# Editing a nanobody against the hydrogenase maturation factor HypA

An exposed strand edge poses a particular chemical problem: its backbone offers hydrogen bonds that a binder can take up only by lying close and in register. On HypA from Azospirillum, such an edge lay between a helix bearing leucines and a patch of charged side chains, so a binder had to accommodate backbone, hydrocarbon and charge together. All structures and outcomes here came from computer prediction, not measurement, and real binding may differ.

Target sequence: MHELSLCERLLDLLQEESRRHAFRRVTRIRLAVGQFACVDPDALRFAFDVVRRDTLADGAAVDIVQPPGLVWCDDCACEREVPSRLACCPTCGGQRLSPRGGDDLTLVELEVV

Starting nanobody: QVQLQESGGGLVQAGGSLRLSCAASGSIDGIRYMGWYRQAPGKQRELVAAIYSDGFTRYANSVKGRFTISRDNAANTVYLQMNSLKPEDTAVYYCNVLKRISPLLAIMYWGQGTQVTVSS

In silico complex, binder last:
Amino acid sequence: MHELSLCERLLDLLQEESRRHAFRRVTRIRLAVGQFACVDPDALRFAFDVVRRDTLADGAAVDIVQPPGLVWCDDCACEREVPSRLACCPTCGGQRLSPRGGDDLTLVELEVV
Amino acid sequence: QVQLQESGGGLVQAGGSLRLSCAASGSIDGIRYMGWYRQAPGKQRELVAAIYSDGFTRYANSVKGRFTISRDNAANTVYLQMNSLKPEDTAVYYCNVLKRISPLLAIMYWGQGTQVTVSS
């Protein structure tokens, strides 16, 4: 359900981009599913295959990557990559982490005709 | 939509400097960061530097201490000052914006790219 709704919103975005850029079909879609986004990539791919049938995105190659979560570590005063929201700083073990990224499904790039 | 206009690339001798700039226009609400990626022939596109909406910056290890990213919020323009350039820095540099458009959904916008060539 969560992934299905997200895929419907992604298709709405693609349709809007098609009108703005005057393309008719998508040939490749690059997506990033951040580790903090709470989205299962396999479930997302399955849901997207269902919702994209007979749309401009039907038949497009779909590339999904899972970038790590990005946090600011207060104790180290720098950015760190972490595998989950439950992680501590990988360098100092501290828990004073502020999220900086990795919490979205991101449309990274399209190839179109 | 966000439109990106890049400038400042070119040919420079090793040890030299270049300053890239990228102006963003259009619907700029919801931008989480602006930044620069680069792609050398036969290699994957990699992050060079980013500046977040709250002012924090992020750099690739290979450019730390040599490159500085900055932003002029009034002009919606990001800059990349590249000092002590090396032949390994030769690549097409792409301005990039990450914009959140709804809960949990974001989009990346990319410039057309500008060539930076560092000769030995």

Residues are numbered sequentially along each chain, without an antibody numbering scheme. In the starting model, the binder's CDR3 paired with the target's strand around L105 to L107 and leaned against its helix, while CDR2 met the target's W72, E79 and R100. Each variant was made from the best design so far, called the parent sequence. Edits always refer to the binder.

## L104G+A106S+I107V

In terms of predicted binding, L104G+A106S+I107V was an improvement over the starting sequence. In CDR3, S106 kept alanine's backbone pairing with the target's L105 and L107 and added a hydrogen bond to its D104. G104 retained the backbone bond that leucine had made. The smaller V107 stayed on the target's L107 but left L13 and E17, and the binder's P103 gained a backbone hydrogen bond to the target's R9. No single edit could be credited, and all three entered the parent sequence.

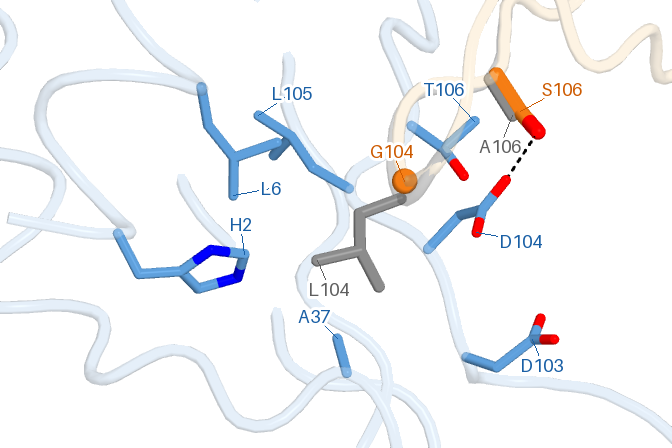
A106S and L104G near the target's D103, D104, L105 and T106, with old side chains gray, new ones orange and target residues blue. Only one of the repeated predictions is pictured each time, with dashes for its possible hydrogen bonds; the description keeps to bonds found in a majority of the models.

## F56L+G104K+S106T

For binding to the target, F56L+G104K+S106T was predicted to be detrimental. In CDR2, L56 lay against the target's R100 where phenylalanine had touched W72. K104 kept its backbone bond, but T106 hydrogen-bonded to the target's T106 instead of D104. The binder's R100 also lost its salt bridge to the target's D103, and P103 its bond to R9. The loop may have shifted, and the edits were dropped.

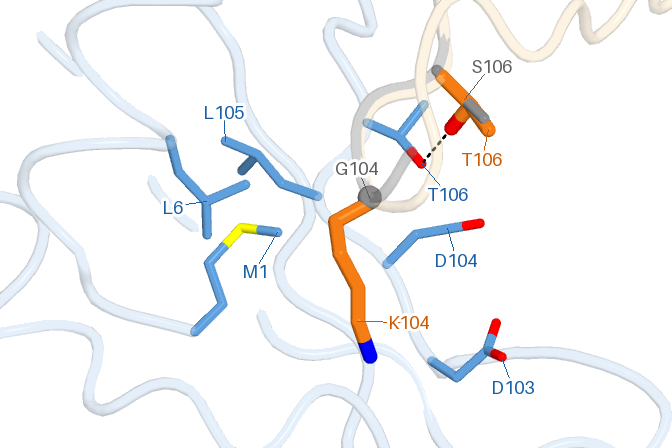
S106T and G104K beside the target's D103, D104, L105 and T106.

## F56Y

Checked in silico, F56Y looked like a wash. Phenylalanine had rested on the target's W72, whereas tyrosine contacted E79 and hydrogen-bonded to it. One interaction apparently replaced another of similar worth, and F56 stayed.

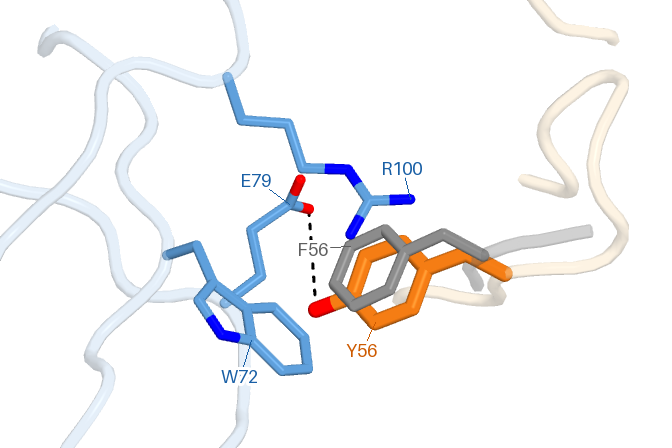
F56Y among the target's W72, E79 and R100.

## R58N

Relative to the parent sequence, R58N was predicted to bind worse. This CDR2 arginine had lain along the target's L70 and formed salt bridges with E79 and E81. Asparagine managed only a hydrogen bond to E79. Being short and neutral, it probably lacked both the reach and the charge for this acidic patch, so R58 was retained.

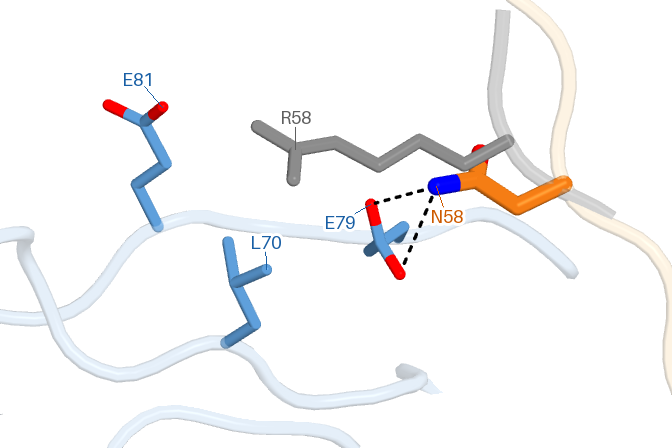
R58N facing the target's L70, E79 and E81.

## L105I

In predicted binding, L105I was neither a gain nor a loss. The CDR3 leucine had nestled against the target's R9 and L105, and isoleucine touched L6 and R9 instead. Either shape of hydrocarbon seemed acceptable between helix and strand. The parent sequence kept leucine.

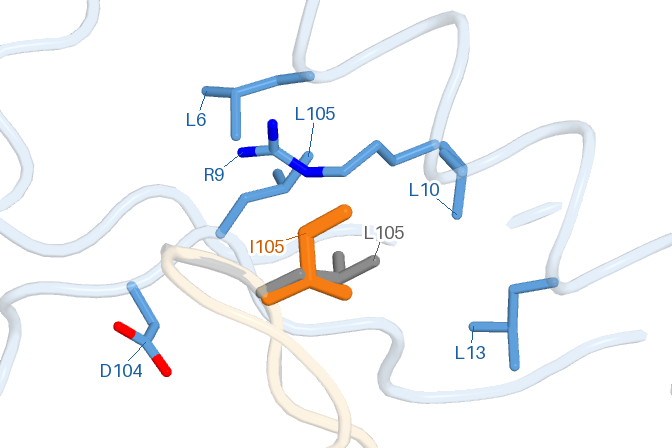
L105I near the target's L6, R9 and L105.

## D54N

D54N was computed to be neutral for binding. The CDR2 aspartate had formed a salt bridge with the target's R100, which asparagine merely grazed. The bridge apparently contributed little, as can happen when water competes for exposed charges. The edit was not kept.

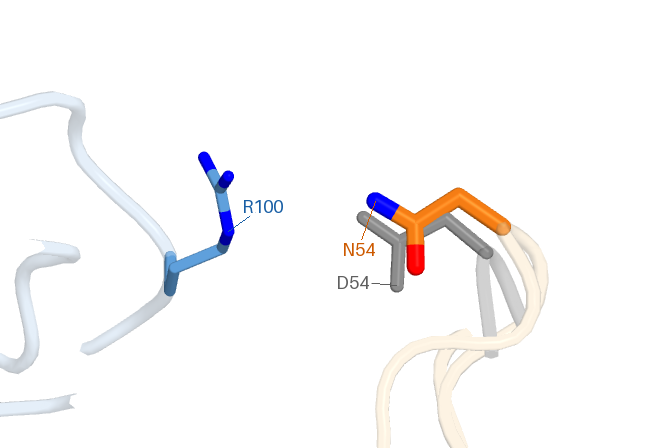
D54N beside the target's R100.

## S106L

In silico, S106L looked like a downgrade. Leucine preserved the backbone pairing and still touched the target's D104 and T106, but it could not make serine's hydrogen bond to D104. The binder's R32 and R100 both lost their salt bridges to the target's D103, suggesting that the extra bulk disturbed the neighboring contacts. Serine stayed.

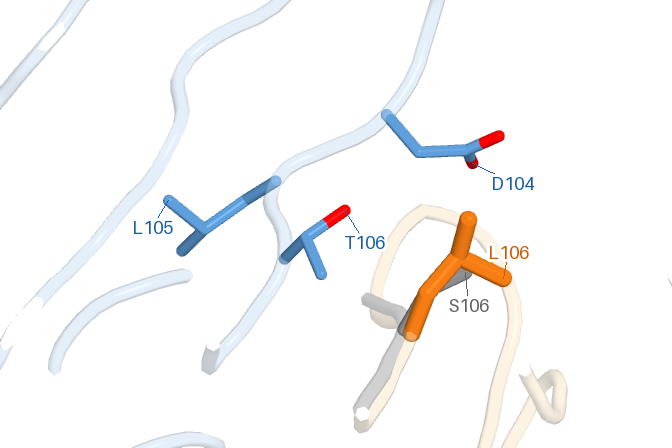
S106L against the target's D104, L105 and T106.

## L98Y

The model suggested that L98Y would bind about as well as the parent sequence. Leucine, at the base of CDR3, had only brushed the target's T106, while tyrosine leaned on it and formed a hydrogen bond. The fuller contact brought no predicted benefit and was not carried forward.

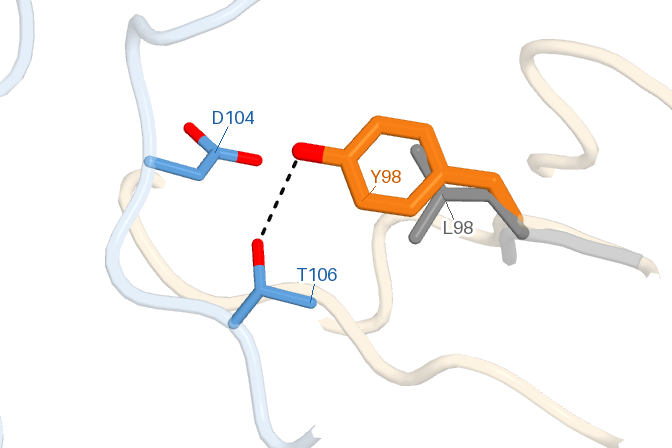
L98Y near the target's D104 and T106.

## L98E

In terms of predicted binding, L98E was a step up from the parent sequence. Glutamate made only glancing contact with the target's T106, just as leucine had, so the contacts did not explain the gain. E98 joined the parent sequence.

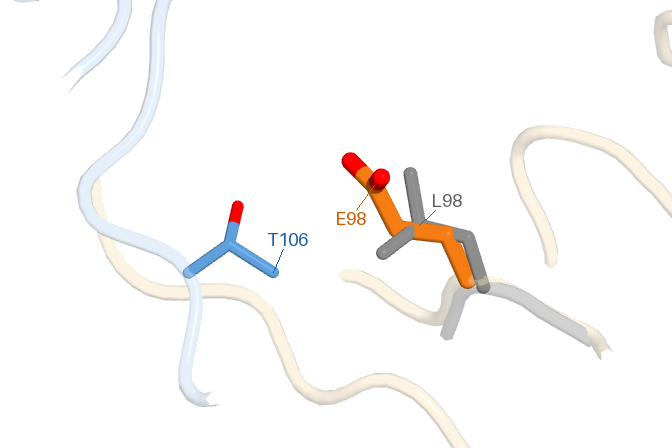
L98E beside the target's T106.

## S106T

On its own, S106T was predicted to be detrimental to binding. Threonine kept all of serine's contacts, including the hydrogen bond to the target's D104, so no lost interaction accounted for the result. Together with S106L, it suggested that this position had little tolerance for a side chain larger than serine, even with the hydroxyl preserved. S106 remained.

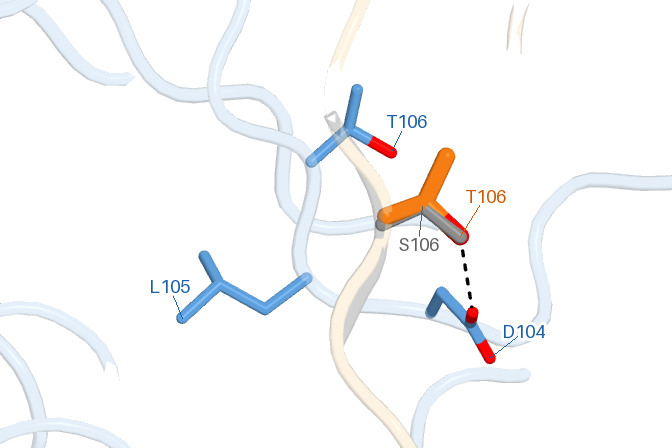
S106T alongside the target's D104, L105 and T106.

## F56L+G104H+S106N

Checked computationally, F56L+G104H+S106N looked like a downgrade. L56 touched the target's W72 and R100, as phenylalanine did in the current parent sequence. H104 newly reached the target's M1 and the backbone of D103, and N106 hydrogen-bonded to both D104 and T106. Yet the binder's R32 and R100 lost their salt bridges to D103, as with S106L. Crowding at 106 was plausible but could not be separated from the other edits, and none was kept.

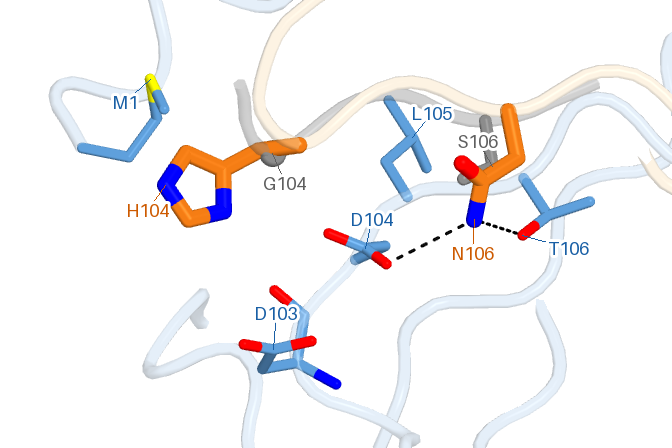
S106N and G104H near the target's M1, D103, D104 and T106.

## R32L+F56L+S102T

Relative to the parent sequence, R32L+F56L+S102T was expected to bind about the same. In CDR1, L32 gave up arginine's salt bridges to the target's D103 and D104. L56 stayed on W72 and R100, while T102 in CDR3 lost serine's hydrogen bond to the target's R9.

Elsewhere, the binder's E98 and S106 gained hydrogen bonds to the target's T106, although S106 no longer packed against it and the binder's I101 left L13. Gains may have offset losses, or the lost contacts may have mattered little. The parent sequence was unchanged.

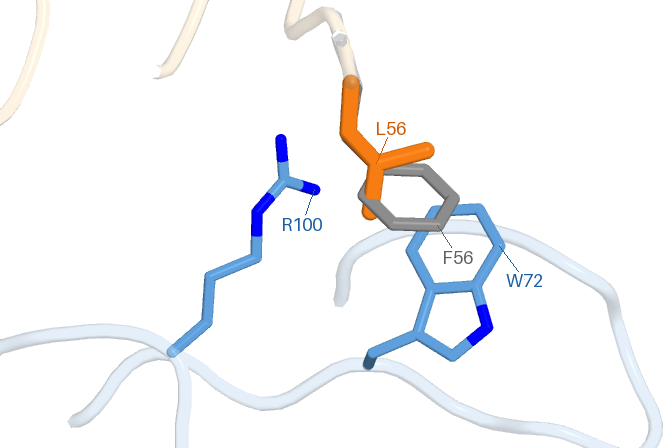
F56L beside the target's W72 and R100.

## Y52D

For predicted binding, Y52D was an improvement over the parent sequence. This CDR2 tyrosine had only skimmed the target's L70, E79 and R100. Aspartate placed a negative charge near E79, which would normally be unfavorable, but the binder's Y33 gained a hydrogen bond to the backbone of the target's R100. Removing the ring may have let Y33 settle there and outweigh the repulsion. D52 was carried forward.

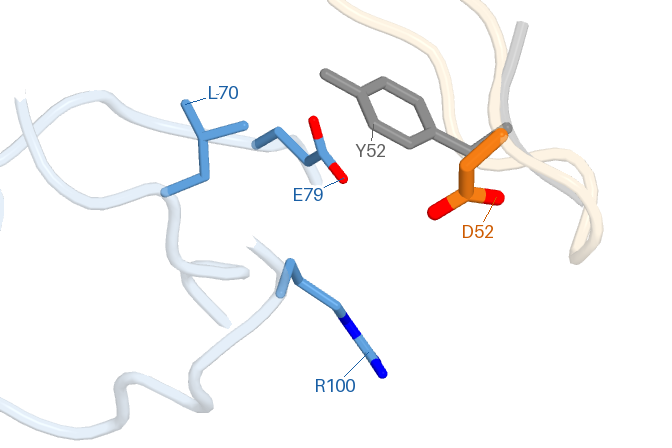
Y52D among the target's L70, E79 and R100.

## I101V+V107H+M108L

I101V+V107H+M108L was computed to be detrimental to binding. These CDR3 edits preserved much: V101 still touched the target's L13, H107 added L107 to valine's contact with L13, and L108 kept methionine's packing on T106 and V108 and its backbone bond. The binder's L105 gained contact with the target's L10 and L13, while S102 lost its hydrogen bond to R9. The contacts gave no clear cause, and the edits were discarded.

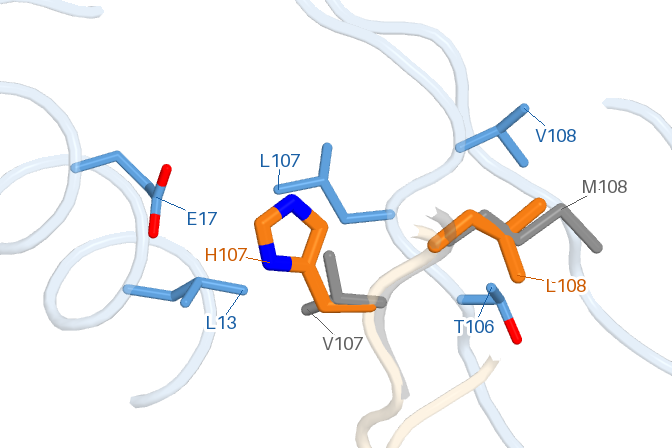
M108L and V107H near the target's L13, T106, L107 and V108.

## T57D

In silico, T57D looked like a wash. Threonine and aspartate alike hardly reached the target's E79, so this CDR2 side chain was probably too peripheral for its charge to matter. T57 stayed.

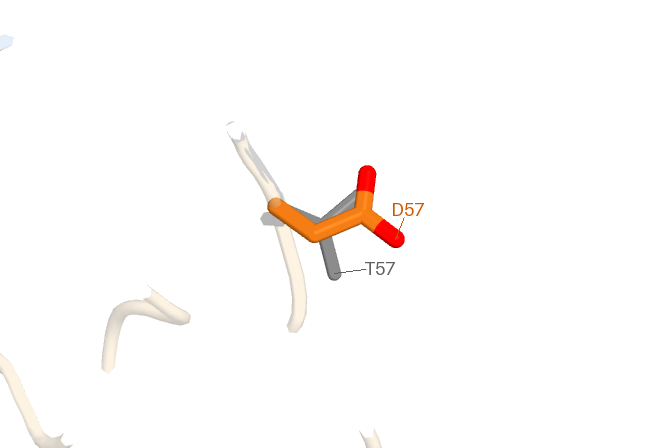
T57D, with no target residue close enough to be drawn.

## L105P

Relative to the parent sequence, L105P was predicted to bind far worse. Proline still touched the target's R9 and L105, but the binder's R100, I101 and S102 lost their contacts with the target's D103, L13 and R9, respectively. Proline restricts the backbone and lacks an amide hydrogen, so it probably distorted the loop beside the paired strand. It was not retained.

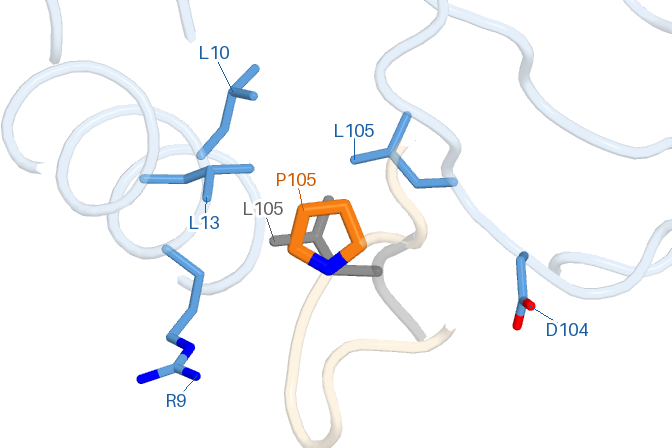
L105P among the target's R9, L10, L13 and L105.

## L105D

In terms of predicted binding, L105D was a large step backward. Leucine had rested against the target's R9 and L105, but with aspartate the model could not place the binder reliably. Although R9 offered an opposite charge, putting a carboxylate among the target's leucines was probably too costly. Leucine stayed.

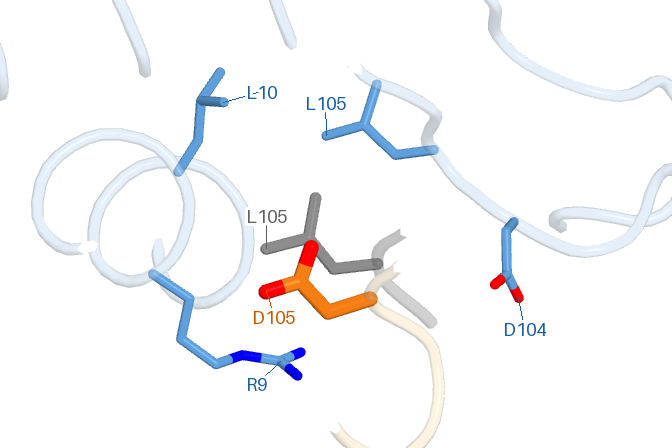
L105D laid onto the earlier design's pose, near the target's R9, L10, D104 and L105.

## Y33I+E98L+M108A

For binding to the target, Y33I+E98L+M108A was predicted to be strongly detrimental. In CDR1, I33 lost tyrosine's hydrogen bond to the backbone of the target's R100 and found no stable replacement. A108 kept its backbone bond and touched the target's V108, but lost T106. L98 did lie against T106, yet it reversed an earlier favorable edit. Each change could have contributed, and none was adopted.

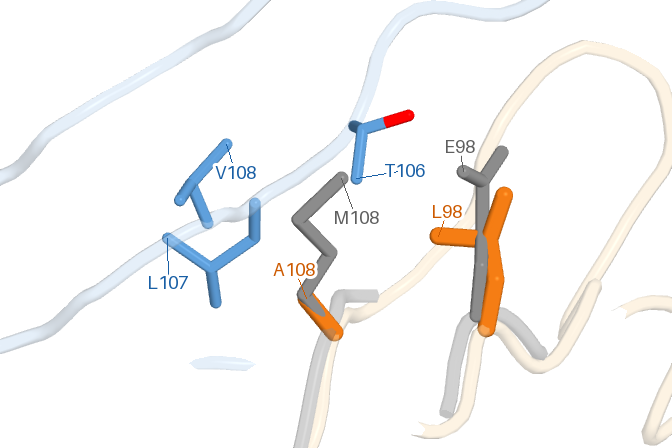
M108A and E98L along the target's T106, L107 and V108.

## F56Y+S102R+L105Y

Checked in silico, F56Y+S102R+L105Y looked like a severe downgrade. No trustworthy arrangement of the complex emerged, so new contacts could not be read. F56Y alone had been neutral, which cast suspicion on the CDR3 edits. R102 put a positive charge where serine had hydrogen-bonded to the target's R9, and Y105 brought a large ring where leucine had fitted against R9 and L105. Either might have disrupted the fit, and the parent sequence stood.

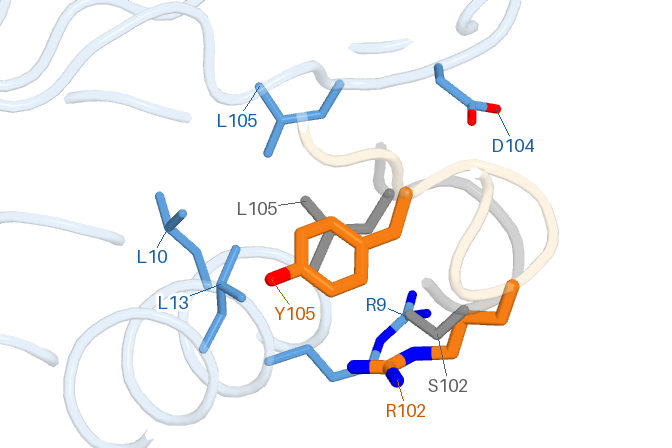
L105Y and S102R laid onto the earlier design's pose, near the target's R9, L10, L13 and L105.

## The resulting design

The best design carried Y52D+L98E+L104G+A106S+I107V. It was predicted to bind far better than the starting nanobody, with a confidently modelled interface.

Final sequence: QVQLQESGGGLVQAGGSLRLSCAASGSIDGIRYMGWYRQAPGKQRELVAAIDSDGFTRYANSVKGRFTISRDNAANTVYLQMNSLKPEDTAVYYCNVEKRISPGLSVMYWGQGTQVTVSS

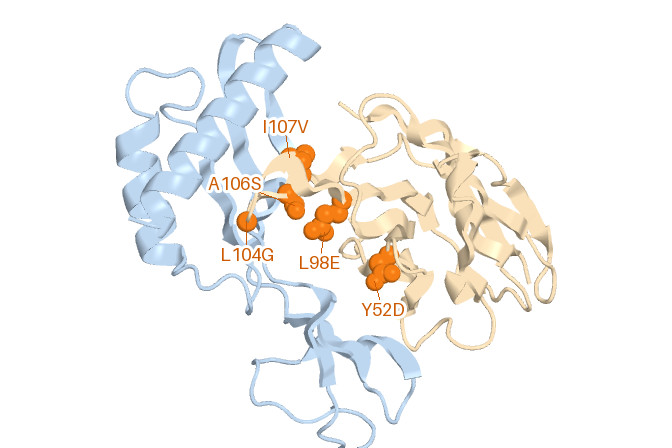
The whole final complex, with the target pale blue, the binder pale orange and side chains that differ from the start as orange spheres.

## What this target wants from a binder

The predictions favored a CDR3 whose backbone at 104, 106 and 108 paired with the target's L105 and L107. Serine suited binder position 106, where it could hydrogen-bond to the target's D104, and position 105 called for leucine or isoleucine against the helix. G104 and V107 belonged to a favorable combination, while I101, S102 and M108 supplied contacts whose individual worth was not isolated.

Outside that stretch, the predictions favored the binder's R58 against the target's E79 and E81, aspartate at 52 with Y33 bonding to the target's backbone, and glutamate at 98 for unexplained reasons. Positions 54, 56 and 57 appeared more forgiving.

The predictions argued against proline or aspartate at 105, side chains larger than serine at 106, and replacing R58 with a short neutral residue. An added hydrogen bond was not by itself a dependable sign of better predicted binding.